The target is DNA polymerase III subunit chi from Gammaproteobacteria.

Target sequence: MQVDFYILGEAGAEARAHFACRLAEKAYRGAFGVTILAGDSAAAAQLDDMLWSFRQGSFVPHALAREADDTDAVVIAWGSDVPRRDVLVNLTDAIPPDWQGFERVAEIVTADDETRRPARARFRSYRDAGVTPTNHTL

Starting minibinder sequence: SEEERREEEYTFKRILRFAILATQRGKSERILNRLIEKAEEFEGSELGREYLRMVKATINAYKEQ

Co-folded model of the target and the binder:
């Protein structure tokens, strides 16, 4: 069980979401399943569009959780129903539901206070749960 | 470059494989259209155009069932 914090020099929700797409692509190309947890259905819909086109030449086939089955390696979810895959990419400000069931949790922190403050709280919560997160400054 | 050609071919093989599986699994027309749109990003090369034709043929055959 591993938790990684990716600390970006860029600010804003779009930078966070774009980096999530890059993580999902890397995991998908490595034959790992990914759940990306969005803050709500609107954010999930925006991420769905972005993940299809975020980089020229990318191919990350995926499904929204409401349309997904076991054969969809990459799934975009929101709310409390979080489909199990190998990697959980958290785009919310809270500890993800059922996070301990994943092999890895990826947290993304942008350069703005809006994401940094809740991220510090999540870092502490993971540590209090017995998992020491690894930081990756980018 | 040769690396770009290899990467393009790798990506196309995966798109084609996914199109076959998606049609077999009855994935929605929305997903099938996304696959075509993604494949169209590579139509600038002769290899990309050949694979695009194969992806379209696979999906169109399924739609006509």

None of these binders was made or tested; all structures and effects on binding are computed predictions.

Round 1. Arg25, on the binder's first helix, lies against the target's Thr71 and forms a hydrogen bond with it. What happens when Arg25Ile puts a branched hydrocarbon there?

Result: Predicted affinity is about the same, and the starting design is kept. Isoleucine still touches Thr71 but cannot hydrogen-bond through its side chain, which suggests that this bond contributes little.

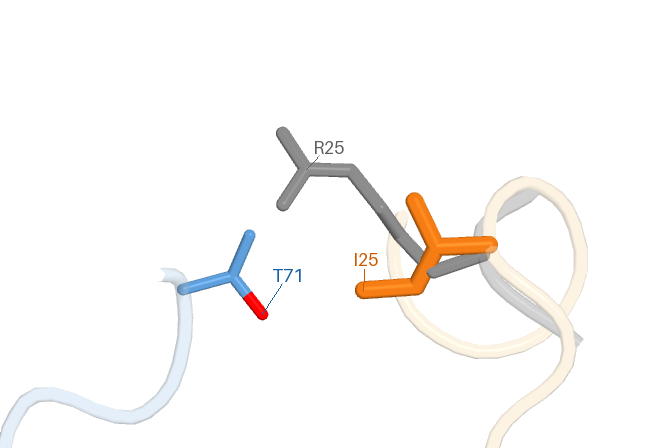
Arg25Ile beside the target's Thr71, with the old side chain in gray, the new one in orange and the target residue in blue. Only one of the repeated predictions is pictured each time, with dashes for its possible hydrogen bonds; a bond that most other predictions lack is treated as absent in the text.

Round 2. Arg14, also on the binder's first helix, rests against the target's Phe59. How does the design fare when Arg14Tyr offers that ring an aromatic neighbor?

Result: Predicted affinity falls, so the mutation is dropped. Tyrosine meets Phe59 as arginine does and finds no further partner. Its broad, rigid ring may be harder to accommodate in this space.

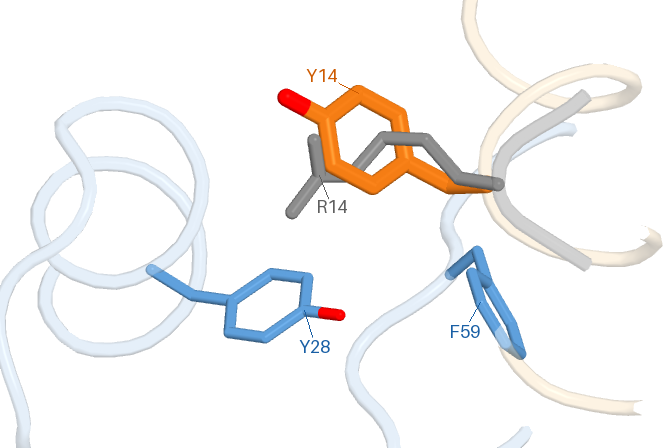
Arg14Tyr with the target's Tyr28 and Phe59.

Round 3. At the same binder position, what comes of Arg14Thr, which exchanges the long, charged arginine beside the target's Phe59 for a short, branched side chain?

Result: Predicted affinity rises sharply, and this becomes the best design so far. Thr14 nestles against the target's Tyr28, Phe59 and Pro61. Nearby, the binder's Thr11 gains a hydrogen bond to the target backbone at Gly57 and a contact with Ser58, which the binder's Lys38 no longer leans on. The binder's Leu21 also takes over from Arg25 at the target's Thr71. A compact residue probably lets the helix settle more snugly against the target.

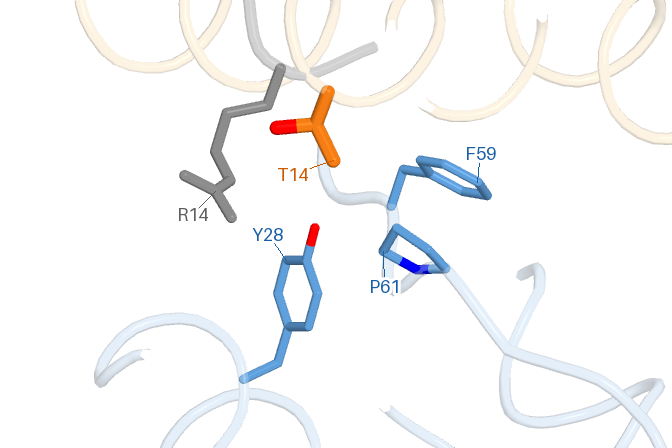
Arg14Thr with the target's Tyr28, Phe59 and Pro61.

Round 4. In the design now carrying Thr14, Leu35 on the second helix touches the target's Trp52 and Phe59. What does Leu35Met do, given that methionine is also hydrophobic but unbranched?

Result: The variant is expected to be a much weaker binder, and leucine stays. Methionine keeps Phe59 but loses Trp52, and the binder's Thr11 and Leu21 slip away from the target's Ser58 and Thr71. Leucine's forked shape seems to matter for meeting both rings.

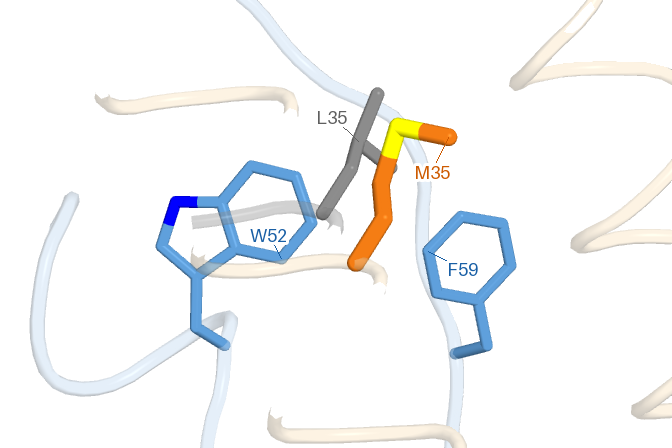
Leu35Met with the target's Trp52 and Phe59.

Round 5. Ile15 on the binder's first helix is another neighbor of the target's Phe59. How does the site respond to Ile15Trp and its larger, aromatic surface?

Result: Predicted affinity falls steeply, and isoleucine is retained. Tryptophan still contacts Phe59, but the binder again loses the contacts of Thr11 and Leu21 with the target's Ser58 and Thr71. The bulky indole may push the first helix out of position.

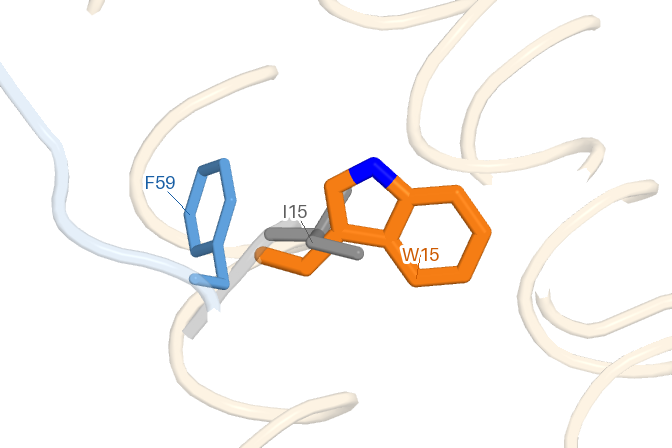
Ile15Trp next to the target's Phe59.

Round 6. Early in the binder's first helix, Glu7 forms a salt bridge with the target's Arg29. What follows when Glu7Leu makes this position nonpolar?

Result: A weaker binder is expected, so glutamate remains. Leucine only grazes Arg29, and the binder's Tyr10 loses its own contact with that arginine. The charge pair likely helps hold this end of the helix against the target.

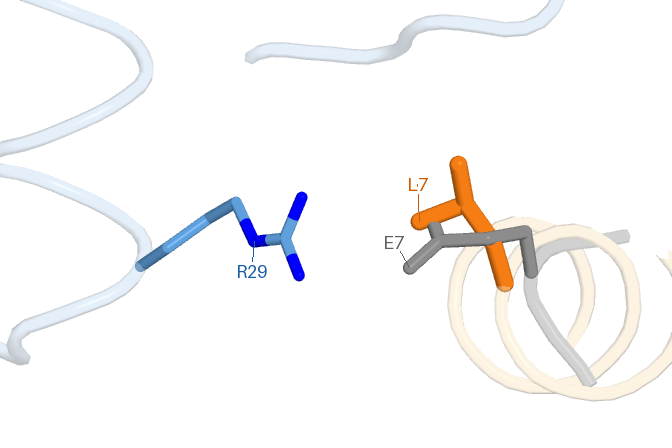
Glu7Leu next to the target's Arg29.

Round 7. Asn60 sits on the binder's third helix and has no lasting contact with the target. Does Asn60Asp, which adds a negative charge with little change of shape, make a difference?

Result: Predicted affinity holds about level, and the mutation is not carried forward. Aspartate finds no steady partner on the target either, consistent with a position that tolerates both residues.

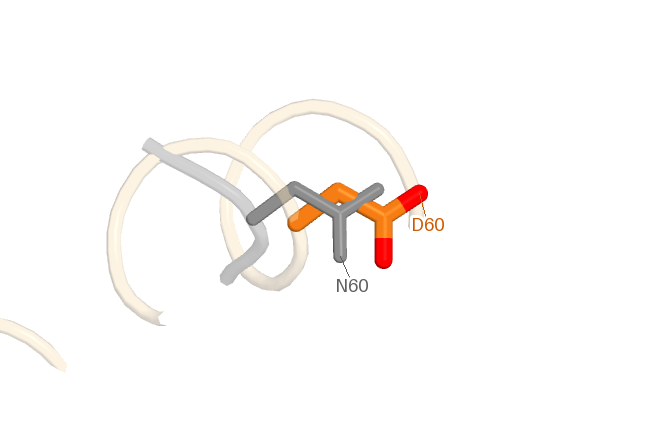
Asn60Asp, with no target residue near enough to be drawn.

Round 8. Lys27, in the loop between the binder's first two helices, pairs with the target's Asp72 and hydrogen-bonds to its backbone at Glu67. What is the effect of Lys27Tyr, which brings a ring and a hydroxyl group?

Result: There is a large fall in predicted affinity, and lysine is kept. The variant cannot be placed reliably on the target, so its contacts are unknown. A plausible reason is that this acidic target loop favors a positive partner, which tyrosine cannot supply.

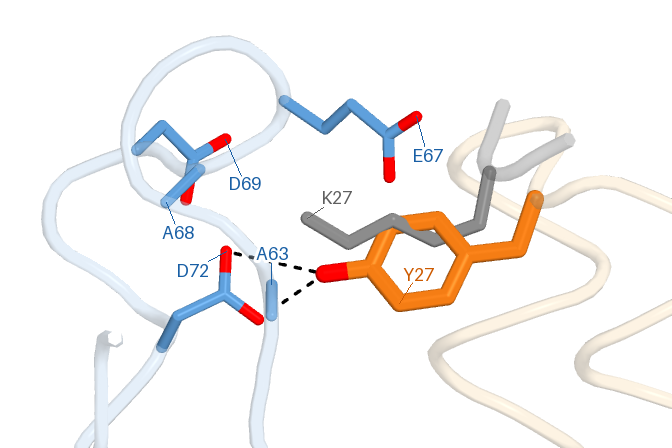
Lys27Tyr with target residues including Glu67, Asp69 and Asp72.

Round 9. In the best design so far, the binder's Arg25 forms a salt bridge with the target's Asp69. How does Arg25Tyr play out at this end of the first helix?

Result: This variant is expected to be a weaker binder and is set aside. Tyrosine lies against the target's Thr71. The binder's Lys27 picks up Asp69 but loses its hydrogen bond to the target backbone at Glu67. Since isoleucine is tolerated here in the starting design, the cost may come from the ring's bulk, or from a salt bridge that matters only once Thr14 is present.

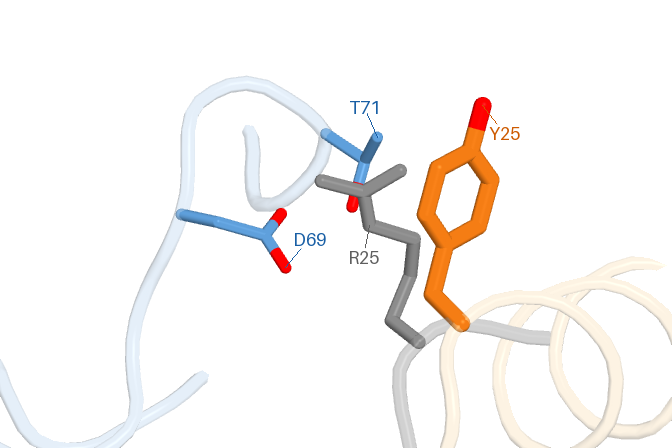
Arg25Tyr with the target's Asp69 and Thr71.

Round 10. Lys63, near the end of the binder's third helix, makes no consistent contact with the target. What does Lys63Arg, a swap of one positive residue for another, bring?

Result: Predicted affinity rises, and Arg63 joins Thr14 in the best design so far. Arginine has no steady target partner either, so the contacts do not explain the gain.

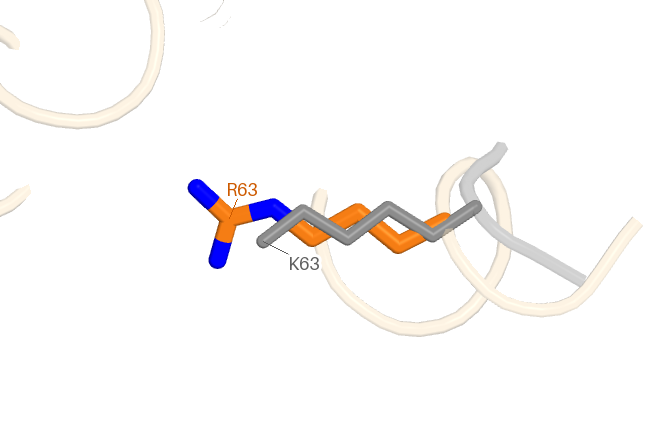
Lys63Arg, with no target residue within drawing distance.

Round 11. Ile31 on the binder's second helix just brushes the target's Trp52 and Glu67. What happens when Ile31Gln places a polar amide there?

Result: A far weaker binder is expected, and isoleucine stays. Glutamine makes only glancing contact with the target's Trp52, His62, Ala63 and Glu67, and the binder's Lys27 loses its bond to the target backbone. The amide may be partly buried without a good hydrogen-bond partner, a cost that a hydrocarbon avoids.

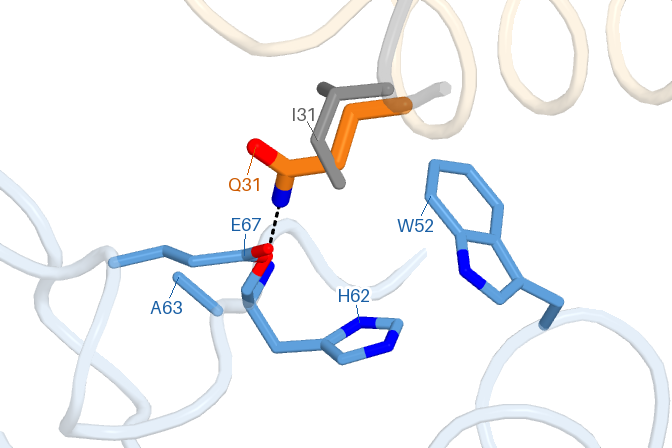
Ile31Gln with the target's Trp52, His62, Ala63 and Glu67.

Round 12. Phe12 belongs to the binder's first helix but does not engage the target in any sustained way. Where does Phe12Leu, a move to a smaller hydrophobic residue, lead?

Result: The variant is expected to be a stronger binder, and Leu12 is carried forward with Thr14 and Arg63. Leucine makes no steady target contact itself, but its neighbor Thr11 now reaches the target's Phe59. The benefit may be indirect, through a small adjustment in how the helix sits.

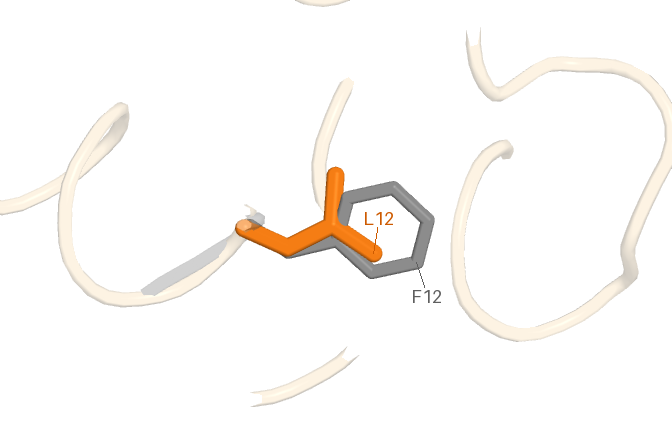
Phe12Leu, with no target residue close enough to appear.

Round 13. The binder's Thr14 touches the target's Tyr28, Phe59 and Pro61. How does Thr14Gln, still polar and uncharged but longer, compare?

Result: Predicted affinity falls a long way, so threonine remains. Of those partners glutamine keeps only Phe59, and the binder's Thr11 loses its hold on the target's Gly57, Ser58 and Phe59. Arginine, tyrosine and glutamine all trail threonine here, which points to a space suited to a short side chain.

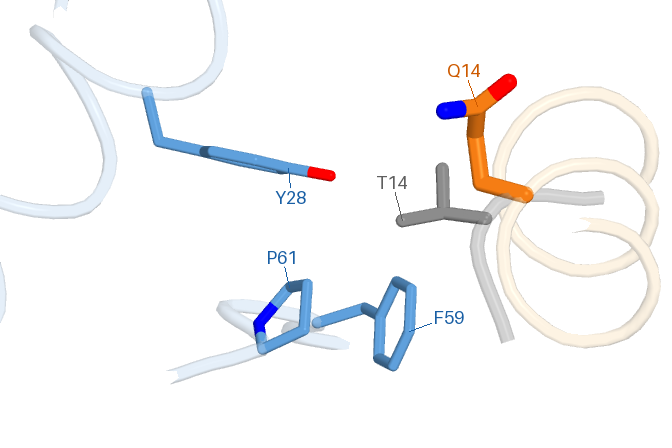
Thr14Gln with the target's Tyr28, Phe59 and Pro61.

Round 14. Arg34 on the binder's second helix forms a salt bridge with the target's Asp49 and lies along its Trp52. What changes with Arg34Lys, which carries the same charge on a smaller tip?

Result: Predicted affinity scarcely moves, and arginine is kept. Lysine preserves the Trp52 contact without the salt bridge. That particular pairing appears dispensable, at least while the side chain remains long and positive.

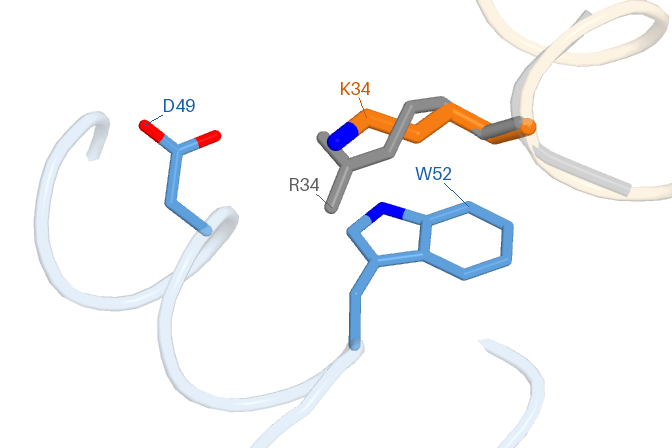
Arg34Lys with the target's Asp49 and Trp52.

Round 15. Leu21 on the binder's first helix rests on the target's Thr71. What comes of trimming it to a methyl group with Leu21Ala?

Result: The variant is expected to bind about as well, and the best design so far is unchanged. Alanine has no steady contact with the target, so leucine's contact with Thr71 probably adds little.

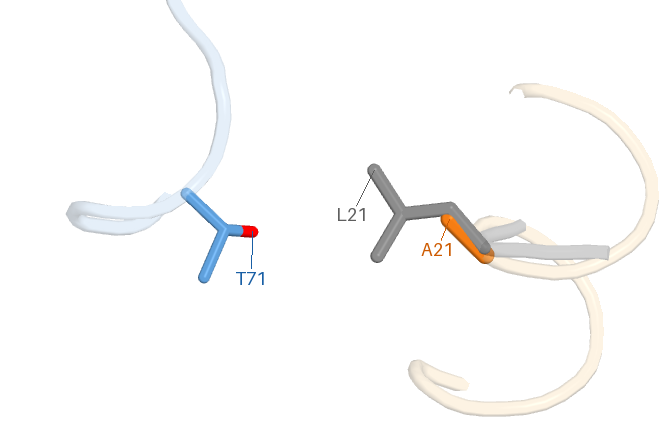
Leu21Ala near the target's Thr71.

Round 16. Lys38 on the binder's second helix hydrogen-bonds to the target backbone at Trp52 and Ser58, and lies against Trp52 and Phe59. How does Lys38Arg, with more hydrogen-bond donors, fare?

Result: Predicted affinity is essentially unchanged, and lysine stays. Arginine keeps both backbone bonds and the Phe59 contact, adds a bond to the target backbone at Arg55, and leans on the target's Ser53 in place of Trp52. Gains and losses may cancel, with either long, positive side chain able to serve these backbone oxygens.

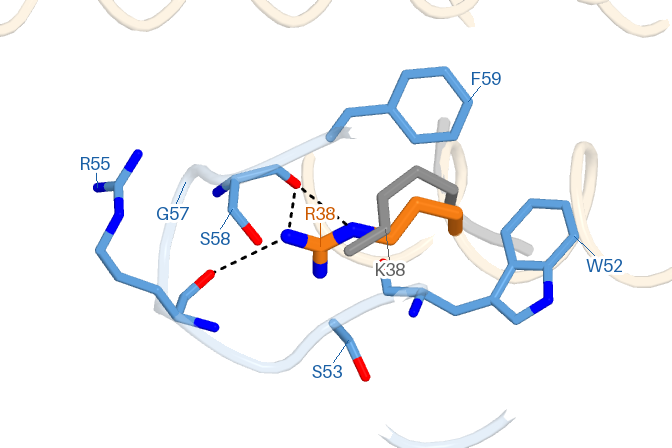
Lys38Arg with target residues including Trp52, Ser53, Arg55, Ser58 and Phe59.

Round 17. Arg30 on the binder's second helix forms salt bridges with the target's Asp48 and Glu67. What does Arg30Tyr do between these acids?

Result: Predicted affinity falls heavily, and arginine is retained. Tyrosine touches Asp48 and hydrogen-bonds to it, but the link to Glu67 is gone, and the binder's Thr11 and Lys38 lose some of their packing. A neutral hydroxyl is probably a poor substitute for a positive group shared between two carboxylates.

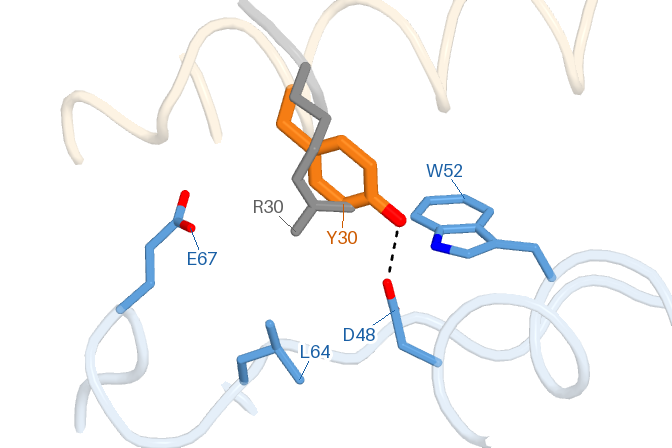
Arg30Tyr with the target's Asp48, Trp52, Leu64 and Glu67.

Round 18. The binder's Arg34 still pairs with the target's Asp49 and contacts its Trp52. What happens with Arg34Ile, a shorter, branched and uncharged replacement?

Result: The variant is expected to be a much weaker binder and is dropped. Isoleucine keeps Trp52 and loses Asp49, which the binder's Arg30 picks up, while the binder's Thr11 comes away from the target's Gly57, Ser58 and Phe59. Lysine also lacks the salt bridge yet is tolerated, so the likelier cause is the loss of positive charge or of a long, flexible shape.

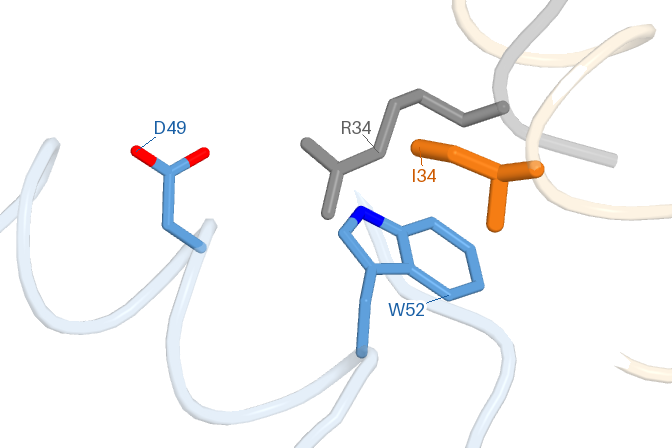
Arg34Ile with the target's Asp49 and Trp52.

Round 19. Back on the binder's first helix, Leu21 lies against the target's Thr71. What is the effect of Leu21Val, which shortens the side chain and moves its branch toward the backbone?

Result: Predicted affinity stays roughly where it is, and leucine is kept. Valine only skims Thr71. As with alanine, this suggests that little depends on the contact.

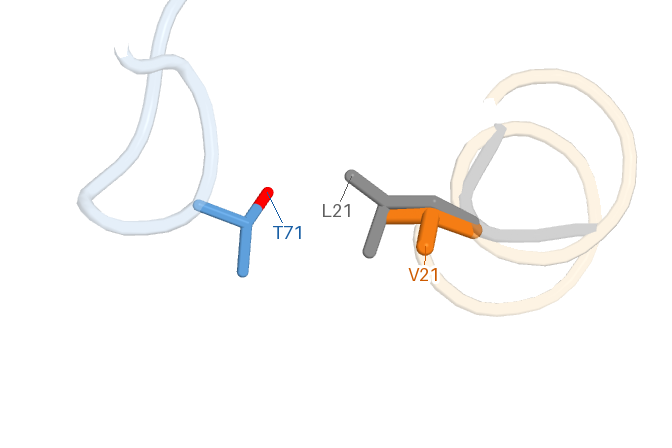
Leu21Val near the target's Thr71.

The best design overall carries Phe12Leu, Arg14Thr and Lys63Arg. It is expected to be a much stronger binder than the starting design, and its interface is modelled with confidence.

Final sequence: SEEERREEEYTLKTILRFAILATQRGKSERILNRLIEKAEEFEGSELGREYLRMVKATINAYREQ

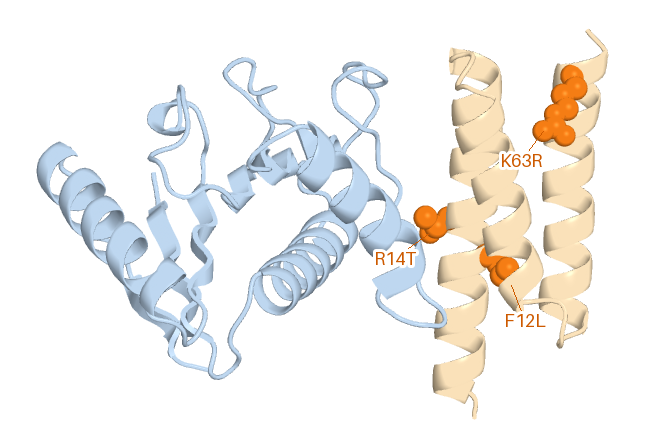
The whole final complex, with the target in pale blue, the binder in pale orange and the side chains that differ from the start as orange spheres.

The predictions favor a binder that fits closely around the target's Phe59 and the neighboring Tyr28, Trp52 and Pro61. On the binder, that means a short side chain such as threonine at position 14, branched hydrophobic residues at Ile15, Ile31 and Leu35, and lysine or arginine at 38 to reach the target backbone. The binder's Thr11, Phe18 and Phe42 complete this patch in the model, though none is varied. Longer residues at 14, tryptophan at 15, glutamine at 31 and methionine at 35 are all disfavored.

Around this patch, the predictions favor complementary charges. The binder's Lys27 and Arg30 meet the target's Asp72, Asp48 and Glu67, its Arg25 meets the target's Asp69, and its Glu7 meets the target's Arg29. Binder position 34 does best with a long, positive side chain. Tyrosine at 25, 27 or 30 and branched hydrocarbons at 7 or 34 lower predicted affinity. Binder positions 21 and 60 tolerate the mutations tried, while Leu12 and Arg63 are favored without any steady contact with the target.